# Mutating a minibinder against the hepatitis E virus helicase

The target is the helicase C-terminal domain of non-structural polyprotein pORF1 from hepatitis E virus genotype 1.

Target sequence: HVTHRCPADVCELIRGAYPMIQTTSRVLRSLFWGEPAVGQKLVFTQAAKAANPGSVTVHEAQGATYTETTIIATADARGLIQSSRAHAIVALTRHTEKCVIIDAPGLLREVGISDAIVNNFFLAGGEIGHQRPS

Starting binder: HLANLSEEERAEIERMLDNMFDQGIKFIDMLAELMEEGEVEMGRRMALRAVEKLREAVEALSPYMSEAARRRYARRLEEMADDVERRFFQ

Modelled complex:
Amino acid sequence: HVTHRCPADVCELIRGAYPMIQTTSRVLRSLFWGEPAVGQKLVFTQAAKAANPGSVTVHEAQGATYTETTIIATADARGLIQSSRAHAIVALTRHTEKCVIIDAPGLLREVGISDAIVNNFFLAGGEIGHQRPS
Amino acid sequence: HLANLSEEERAEIERMLDNMFDQGIKFIDMLAELMEEGEVEMGRRMALRAVEKLREAVEALSPYMSEAARRRYARRLEEMADDVERRFFQ
């Protein structure tokens, strides 16, 4: 039982039928490369708010939605996120179409919010946030 | 026609689906935390969306599964939908 590799045509069908798989690399690049910020900037600490003009804290953004968001996790947020993963989840649910994640310290991963969960369920299709009335 | 998948290829598809269901379960647990923050409507909508996304994946891969596998994933979807109803709508 030497090869478990999915043949290229089966992998292509899976990718085409389930587009969440196709978005993983863009999110990972945002996490590692600091992709340009879009939309409302969300931060976790007052220090990060002061350092990022136009940002609001996740606490301030609770209950609000935005078409596009950028989450900026800085190392000083580690304690808050570790004591309350719910703050990270609130941050990940503010967008209706697009969320860019800049998490250089890897704080989401540290609390079990894996890249796979983010890509498959929080960001997939750009529709994870509030559904807008049609 | 893509009818001639090997046993190994079918097993890989099932491993991918099993992993997606495991991730969905973890995601739903995280959404329960969102409910505790007073984000009830968001938690409900996203939980229903998660089940829908898994259903879509199963349906897209259904032509490449045995009938037994199709029944297994249909049962898992039903169990997950029941769990969401119990935790988010009761």

Nothing here is measured at the bench: all structures and outcomes are computed predictions.

## Trial 1

The starting binder, our first template, receives p.Met16Arg and p.Leu17Met in helix 1. Met16 grazes target Ile14 and Ile21, while Leu17 has no lasting contact.

Predicted binding drops sharply. The variant cannot be placed reliably on the target, so its contacts cannot explain the loss.

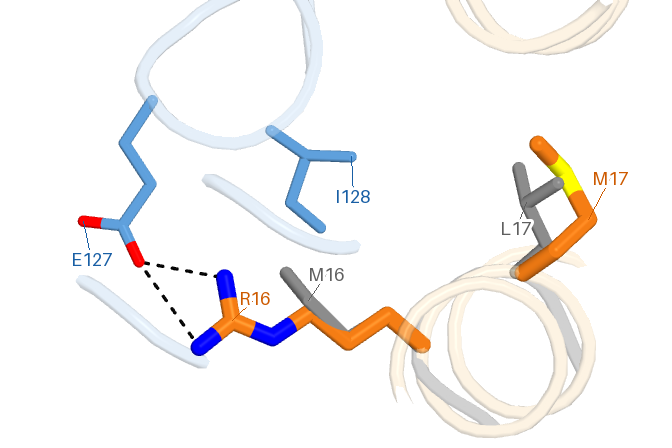
Mutations p.Met16Arg and p.Leu17Met, template superimposed on the variant, with target Glu127 and Ile128 (old side chains gray, new orange, target blue). In every panel, a dashed line is a polar contact in that particular model; the text goes by what most predictions agree on, which may be fewer bonds.

## Trial 2

Helix 1 takes p.Glu9Val and p.Gln23Tyr, and helix 2 takes p.Arg45Gln and p.Leu54Ile. Gln23 rests against target Ala116 and Ile117 and hydrogen-bonds to target Asn120, while Leu54 meets target Phe121. Glu9 and Arg45 brush target Pro7 and Gln131, respectively.

The modelled grip loosens greatly, and the template stays. No dependable binding mode emerges. A bulky tyrosine might crowd position 23, but its effect is not isolated.

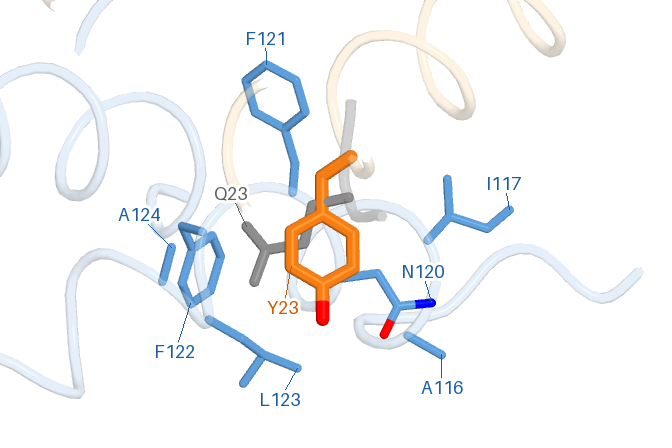
Mutation p.Gln23Tyr with target Ala116, Ile117, Asn120 and Phe121.

## Trial 3

This trial combines p.Glu8Leu, p.Gly24Trp and p.Glu33Leu in helix 1 with p.Arg45Tyr. Glu33 forms a salt bridge with target Arg85 and touches target Ile89. Gly24 skims target Phe121, Arg45 skims target Gln131, and Glu8 has no regular partner.

The short version: likely much worse binding, so nothing is kept. The binder's placement is uncertain. Losing the salt bridge and forcing tryptophan into a glycine's space are both plausible causes.

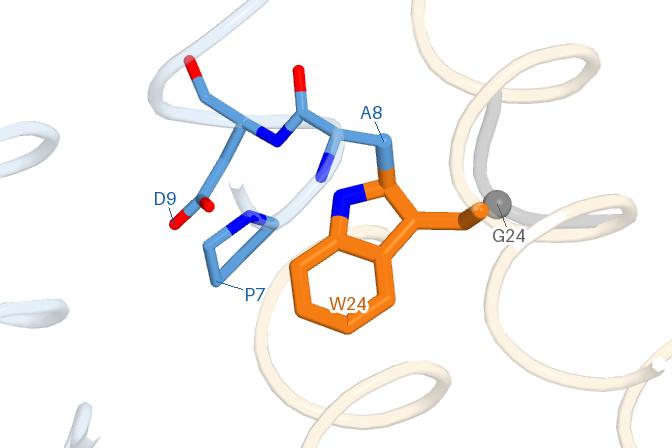
Mutation p.Gly24Trp, template superimposed, with target Pro7, Ala8 and Asp9.

## Trial 4

Here p.Met16Arg accompanies p.Glu37Ile in helix 1. Met16 lightly touches target Ile14 and Ile21. Glu37 lies against target Ala86 and makes a backbone hydrogen bond to target Gln62.

The predicted outcome is essentially unchanged affinity, and the template stands. The binder shifts, Arg16 hydrogen-bonds to the backbone of target Ile14, Arg15 and Gly16, and Ile37 retains only target Ala86. Losses elsewhere, including Leu34 against target Val90, may cancel the gains.

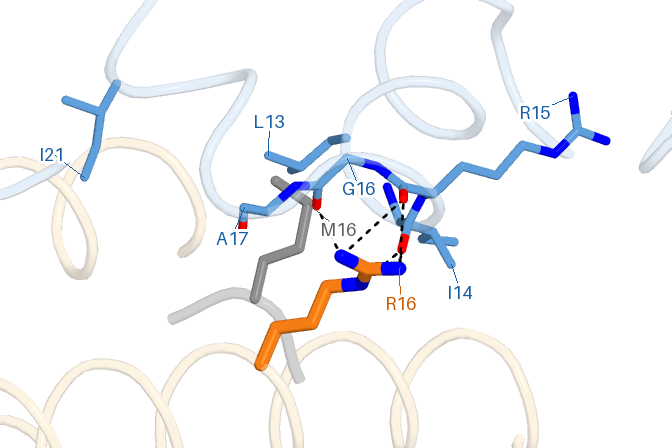
Mutation p.Met16Arg with target Ile14, Arg15, Gly16 and Ile21.

## Trial 5

Now p.Met16Arg is paired with p.Ala60Glu in helix 2. Both old residues are peripheral, Met16 beside target Ile14 and Ile21, and Ala60 beside target Ala17.

The pair is predicted to make the binder far less potent at binding, and is discarded. Without a trustworthy complex, the reason remains unclear.

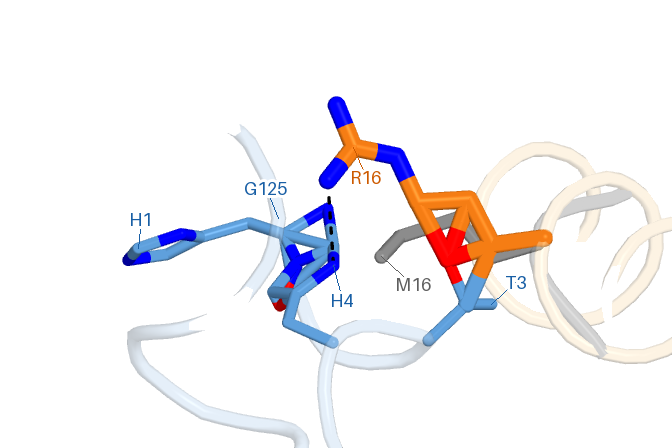
Mutation p.Met16Arg, template superimposed, with target His1, Thr3, His4 and Gly125.

## Trial 6

The mutations are p.Glu37Ile, p.Lys53Ile, p.Ala60Glu and p.Asp83Glu. Glu37 contacts target Gln62 and Ala86, Lys53 in helix 2 leans on target Met20, and Ala60 grazes target Ala17. Asp83, in helix 3, is outside the interface.

Predicted binding rises, and this becomes the template. In a shifted pose, Ile53 nestles against target Phe121 and Leu123, and Ile37 against target Ala86. Glu60 makes only glancing contacts, and Glu83 none that persist. Replacing a charge with a hydrophobic side chain beside two nonpolar target residues plausibly helps, though the credit belongs to the whole set.

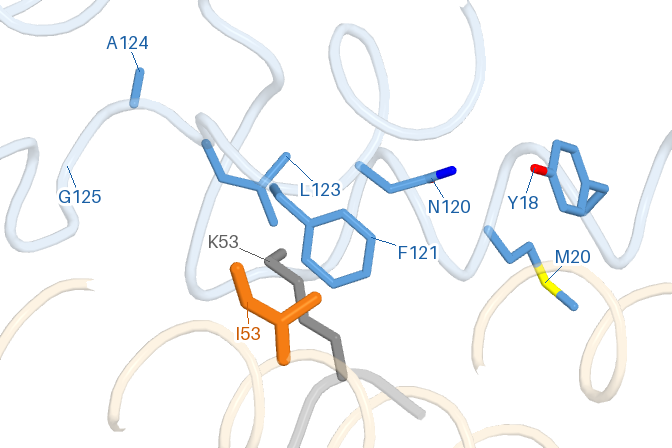
Mutation p.Lys53Ile with target Met20, Phe121 and Leu123.

## Trial 7

Helix 1 receives p.Gly24Met and p.Phe27Trp. Gly24 just reaches target Phe121, while Phe27 sits among target Ile117, Phe121 and Phe122.

The computed grip loosens drastically, and neither mutation is kept. No convincing pose results. Both side chains grow next to the same hydrophobic patch, which suggests overcrowding.

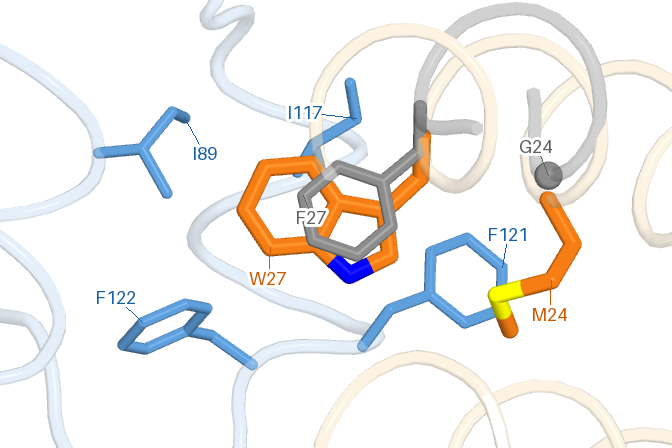
Mutations p.Phe27Trp and p.Gly24Met with target Ile89, Ile117, Phe121 and Phe122.

## Trial 8

This trial makes p.Ile28Val and p.Leu34Ala in helix 1, and p.Met42Phe and p.Ile53Lys in helix 2. Leu34 covers target Ala86 and Ile89, Met42 meets target Val90, Thr93 and Gly129, and Ile53 meets target Phe121 and Leu123. Ile28 lacks a consistent contact.

In short, expect much worse binding; the template stays. The variant has no reliable placement. Probably several nonpolar contacts suffer together, as one side chain shrinks, another stiffens and a third regains its charge.

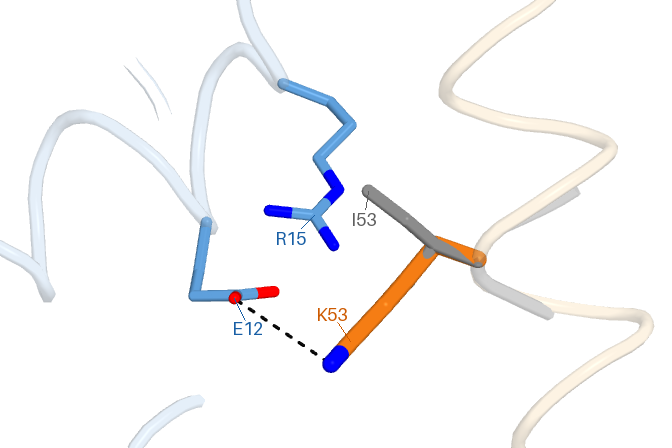
Mutation p.Ile53Lys, template superimposed, with target Glu12 and Arg15.

## Trial 9

Next, p.Met16Arg comes with p.Met42Leu. In this template Met16 rests on target Ile14 and Tyr18, and Met42 on target Val90, Thr93 and Gly129.

The prediction is a large gain of affinity, and both mutations are carried forward. Arg16 hydrogen-bonds to the backbone of target Asp9 and lies along target Leu13. Leu42 keeps target Thr93, and binder Arg45 gains a salt bridge with target Glu127. Arginine's reach and leucine's compactness may both contribute. Since p.Met16Arg also appears in earlier neutral and poor variants, any benefit apparently depends on context.

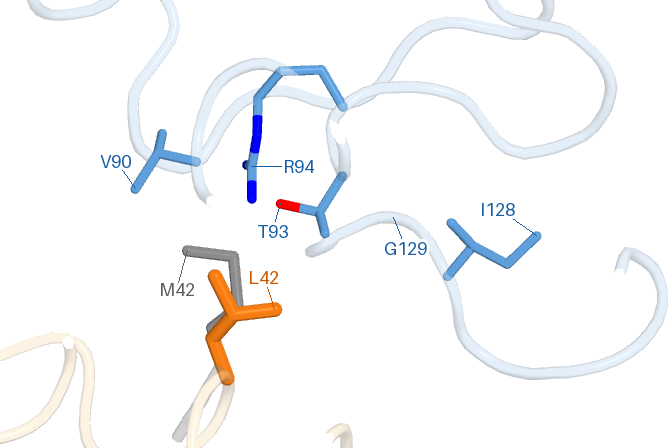
Mutation p.Met42Leu with target Val90, Thr93 and Gly129.

## Trial 10

The mutations are p.Met20Tyr in helix 1 and p.Tyr64Phe in a loop. Met20 touches target Pro7 and Asn120, and Tyr64 touches target Ile21.

The variant is predicted to bind about as potently as the template, which stays. Both positions keep their partners, Tyr20 adding target Phe121 and Phe64 adding target Ile14. The loss of binder Arg45's salt bridge and binder Glu60's hydrogen bond to target Thr23 may offset this packing.

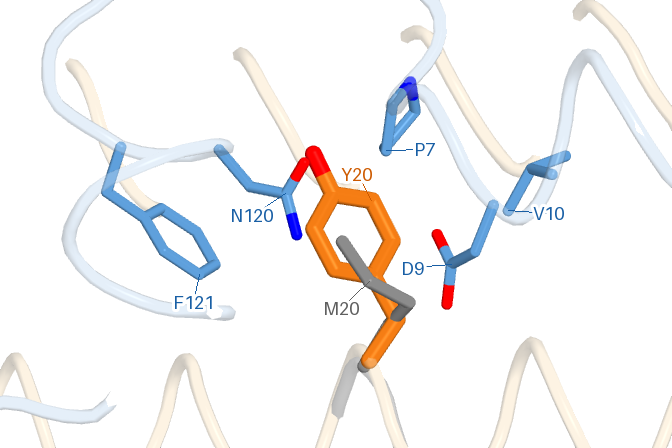
Mutation p.Met20Tyr with target Pro7, Asn120 and Phe121.

## Trial 11

Here p.Gly24Ile joins p.Arg45Phe. Gly24 is in faint contact with target Phe121, and Arg45 pairs with target Glu127.

Modelled binding falls steeply, so both are dropped. Ile24 presses on target Phe121, and Phe45 on target Ile128 and Gln131. The binder shifts, pulling Met20 off target Pro7 and Gln23 off target Ser114 and Ala116. Bulk at position 24 may displace helix 1, while phenylalanine cannot replace arginine's polar interactions.

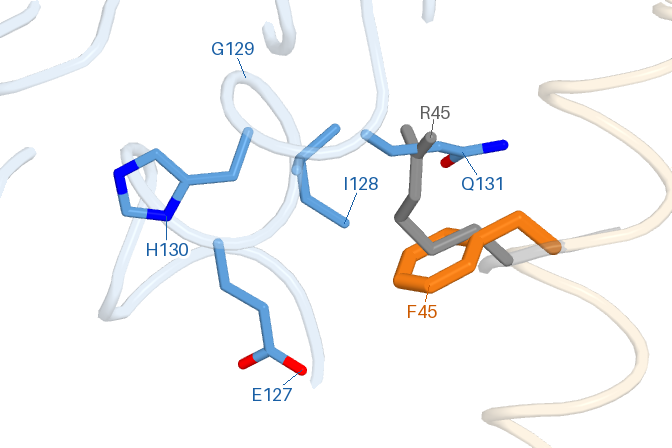
Mutation p.Arg45Phe with target Glu127, Ile128 and Gln131.

## Trial 12

This trial introduces p.Ala3Arg and p.Phe27Ile. Ala3, in the N-terminal loop, has no stable partner, whereas Phe27 spans target Ile117, Phe121 and Phe122.

The predicted grip loosens greatly, leaving the template in place. Arg3 finds no partner either, and Ile27 loses target Phe122. The pose moves, and Leu42 leaves target Thr93. Isoleucine is probably too short to fill the ring's space.

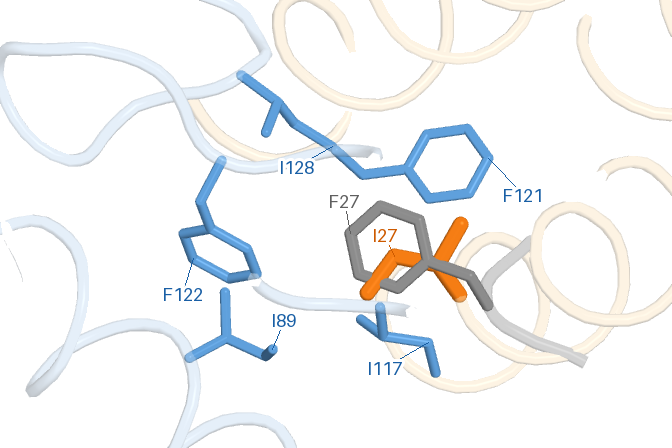
Mutation p.Phe27Ile with target Ile117, Phe121 and Phe122.

## Trial 13

Helix 1 takes p.Gln23Ala and p.Ile25Ala. Gln23 hydrogen-bonds to target Ser114 and rests on target Ala116, while Ile25 has no persistent contact.

The short version: likely better binding, and this becomes the template. Ala23 keeps target Ala116 without the hydrogen bond. Binder Glu60 trades target Thr23 for target Val10, and binder Arg45 loses its salt bridge, so that bridge seems dispensable. Small, helix-favoring alanines may help helix 1 settle, although neither is tested alone.

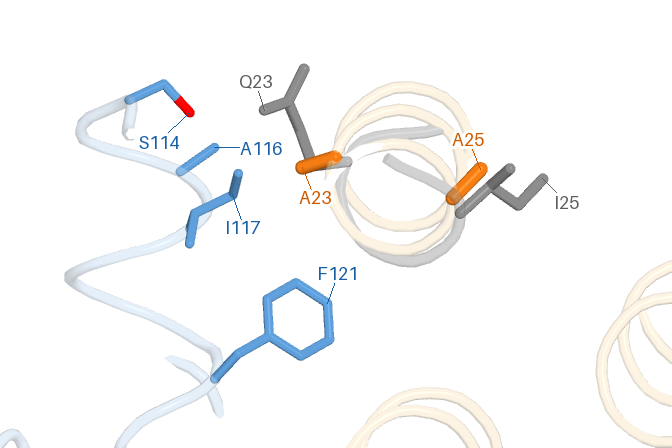
Mutations p.Gln23Ala and p.Ile25Ala with target Ser114, Ala116, Ile117 and Phe121.

## Trial 14

The mutations are p.Phe27Leu and p.Met80Ile. Phe27 contacts target Ile117, Phe121 and Phe122, and Met80 in helix 3 is off the interface.

The predicted outcome is a loss of affinity, so the template stays. Leu27 keeps target Ile117 and Phe121 but misses target Phe122. Leu42 loses target Thr93, Ile53 loses target Leu123, and Ile80 remains uninvolved. As with isoleucine, a smaller aliphatic side chain seems to underfill this patch.

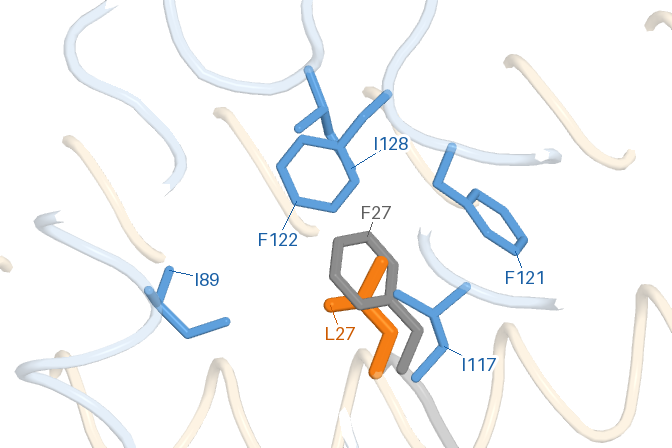
Mutation p.Phe27Leu with target Ile117, Phe121 and Phe122.

## What this target wants

The best design comes from trial 13 and is predicted to bind far better than the start. It carries p.Met16Arg, p.Gln23Ala, p.Ile25Ala, p.Glu37Ile, p.Met42Leu, p.Lys53Ile, p.Ala60Glu and p.Asp83Glu.

Final binder: HLANLSEEERAEIERRLDNMFDAGAKFIDMLAELMEIGEVELGRRMALRAVEILREAVEELSPYMSEAARRRYARRLEEMADEVERRFFQ

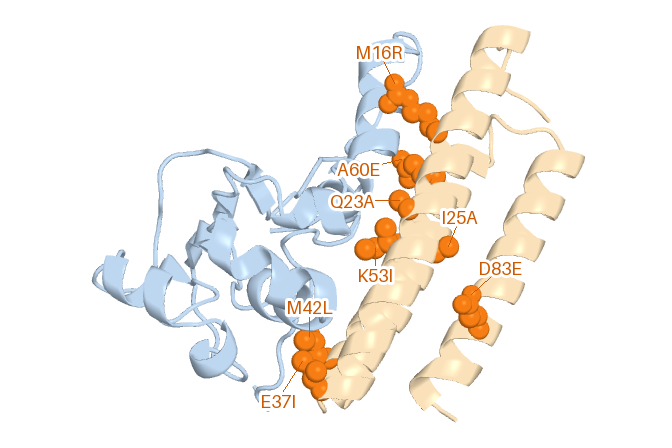
The final complex, target pale blue and binder pale orange, with side chains that differ from the start as orange spheres.

The predictions favor hydrophobic coverage of target Ile117, Phe121, Phe122 and Leu123, supplied by binder Phe27, Met30, Met46, Ala50, Ile53 and Leu54. Nearby, the binder's aliphatic Leu34, Ile37 and Leu42 cover target Ala86, Ile89 and Thr93. Small residues appear to suit binder positions 23 and 24.

Around that core, the favored design uses long polar side chains. Arg16 ends up in a salt bridge with target Glu12, and Glu33 in one with target Arg85. Glu39 hydrogen-bonds to target Gln62, and Arg45 to the backbone of target Gly129 and His130.

The predictions disfavor variants that replace binder Phe27 with tryptophan, isoleucine or leucine, enlarge Gly24, or remove Arg45's charge. Every trial combines mutations, so these recurring patterns are better guides than any single result.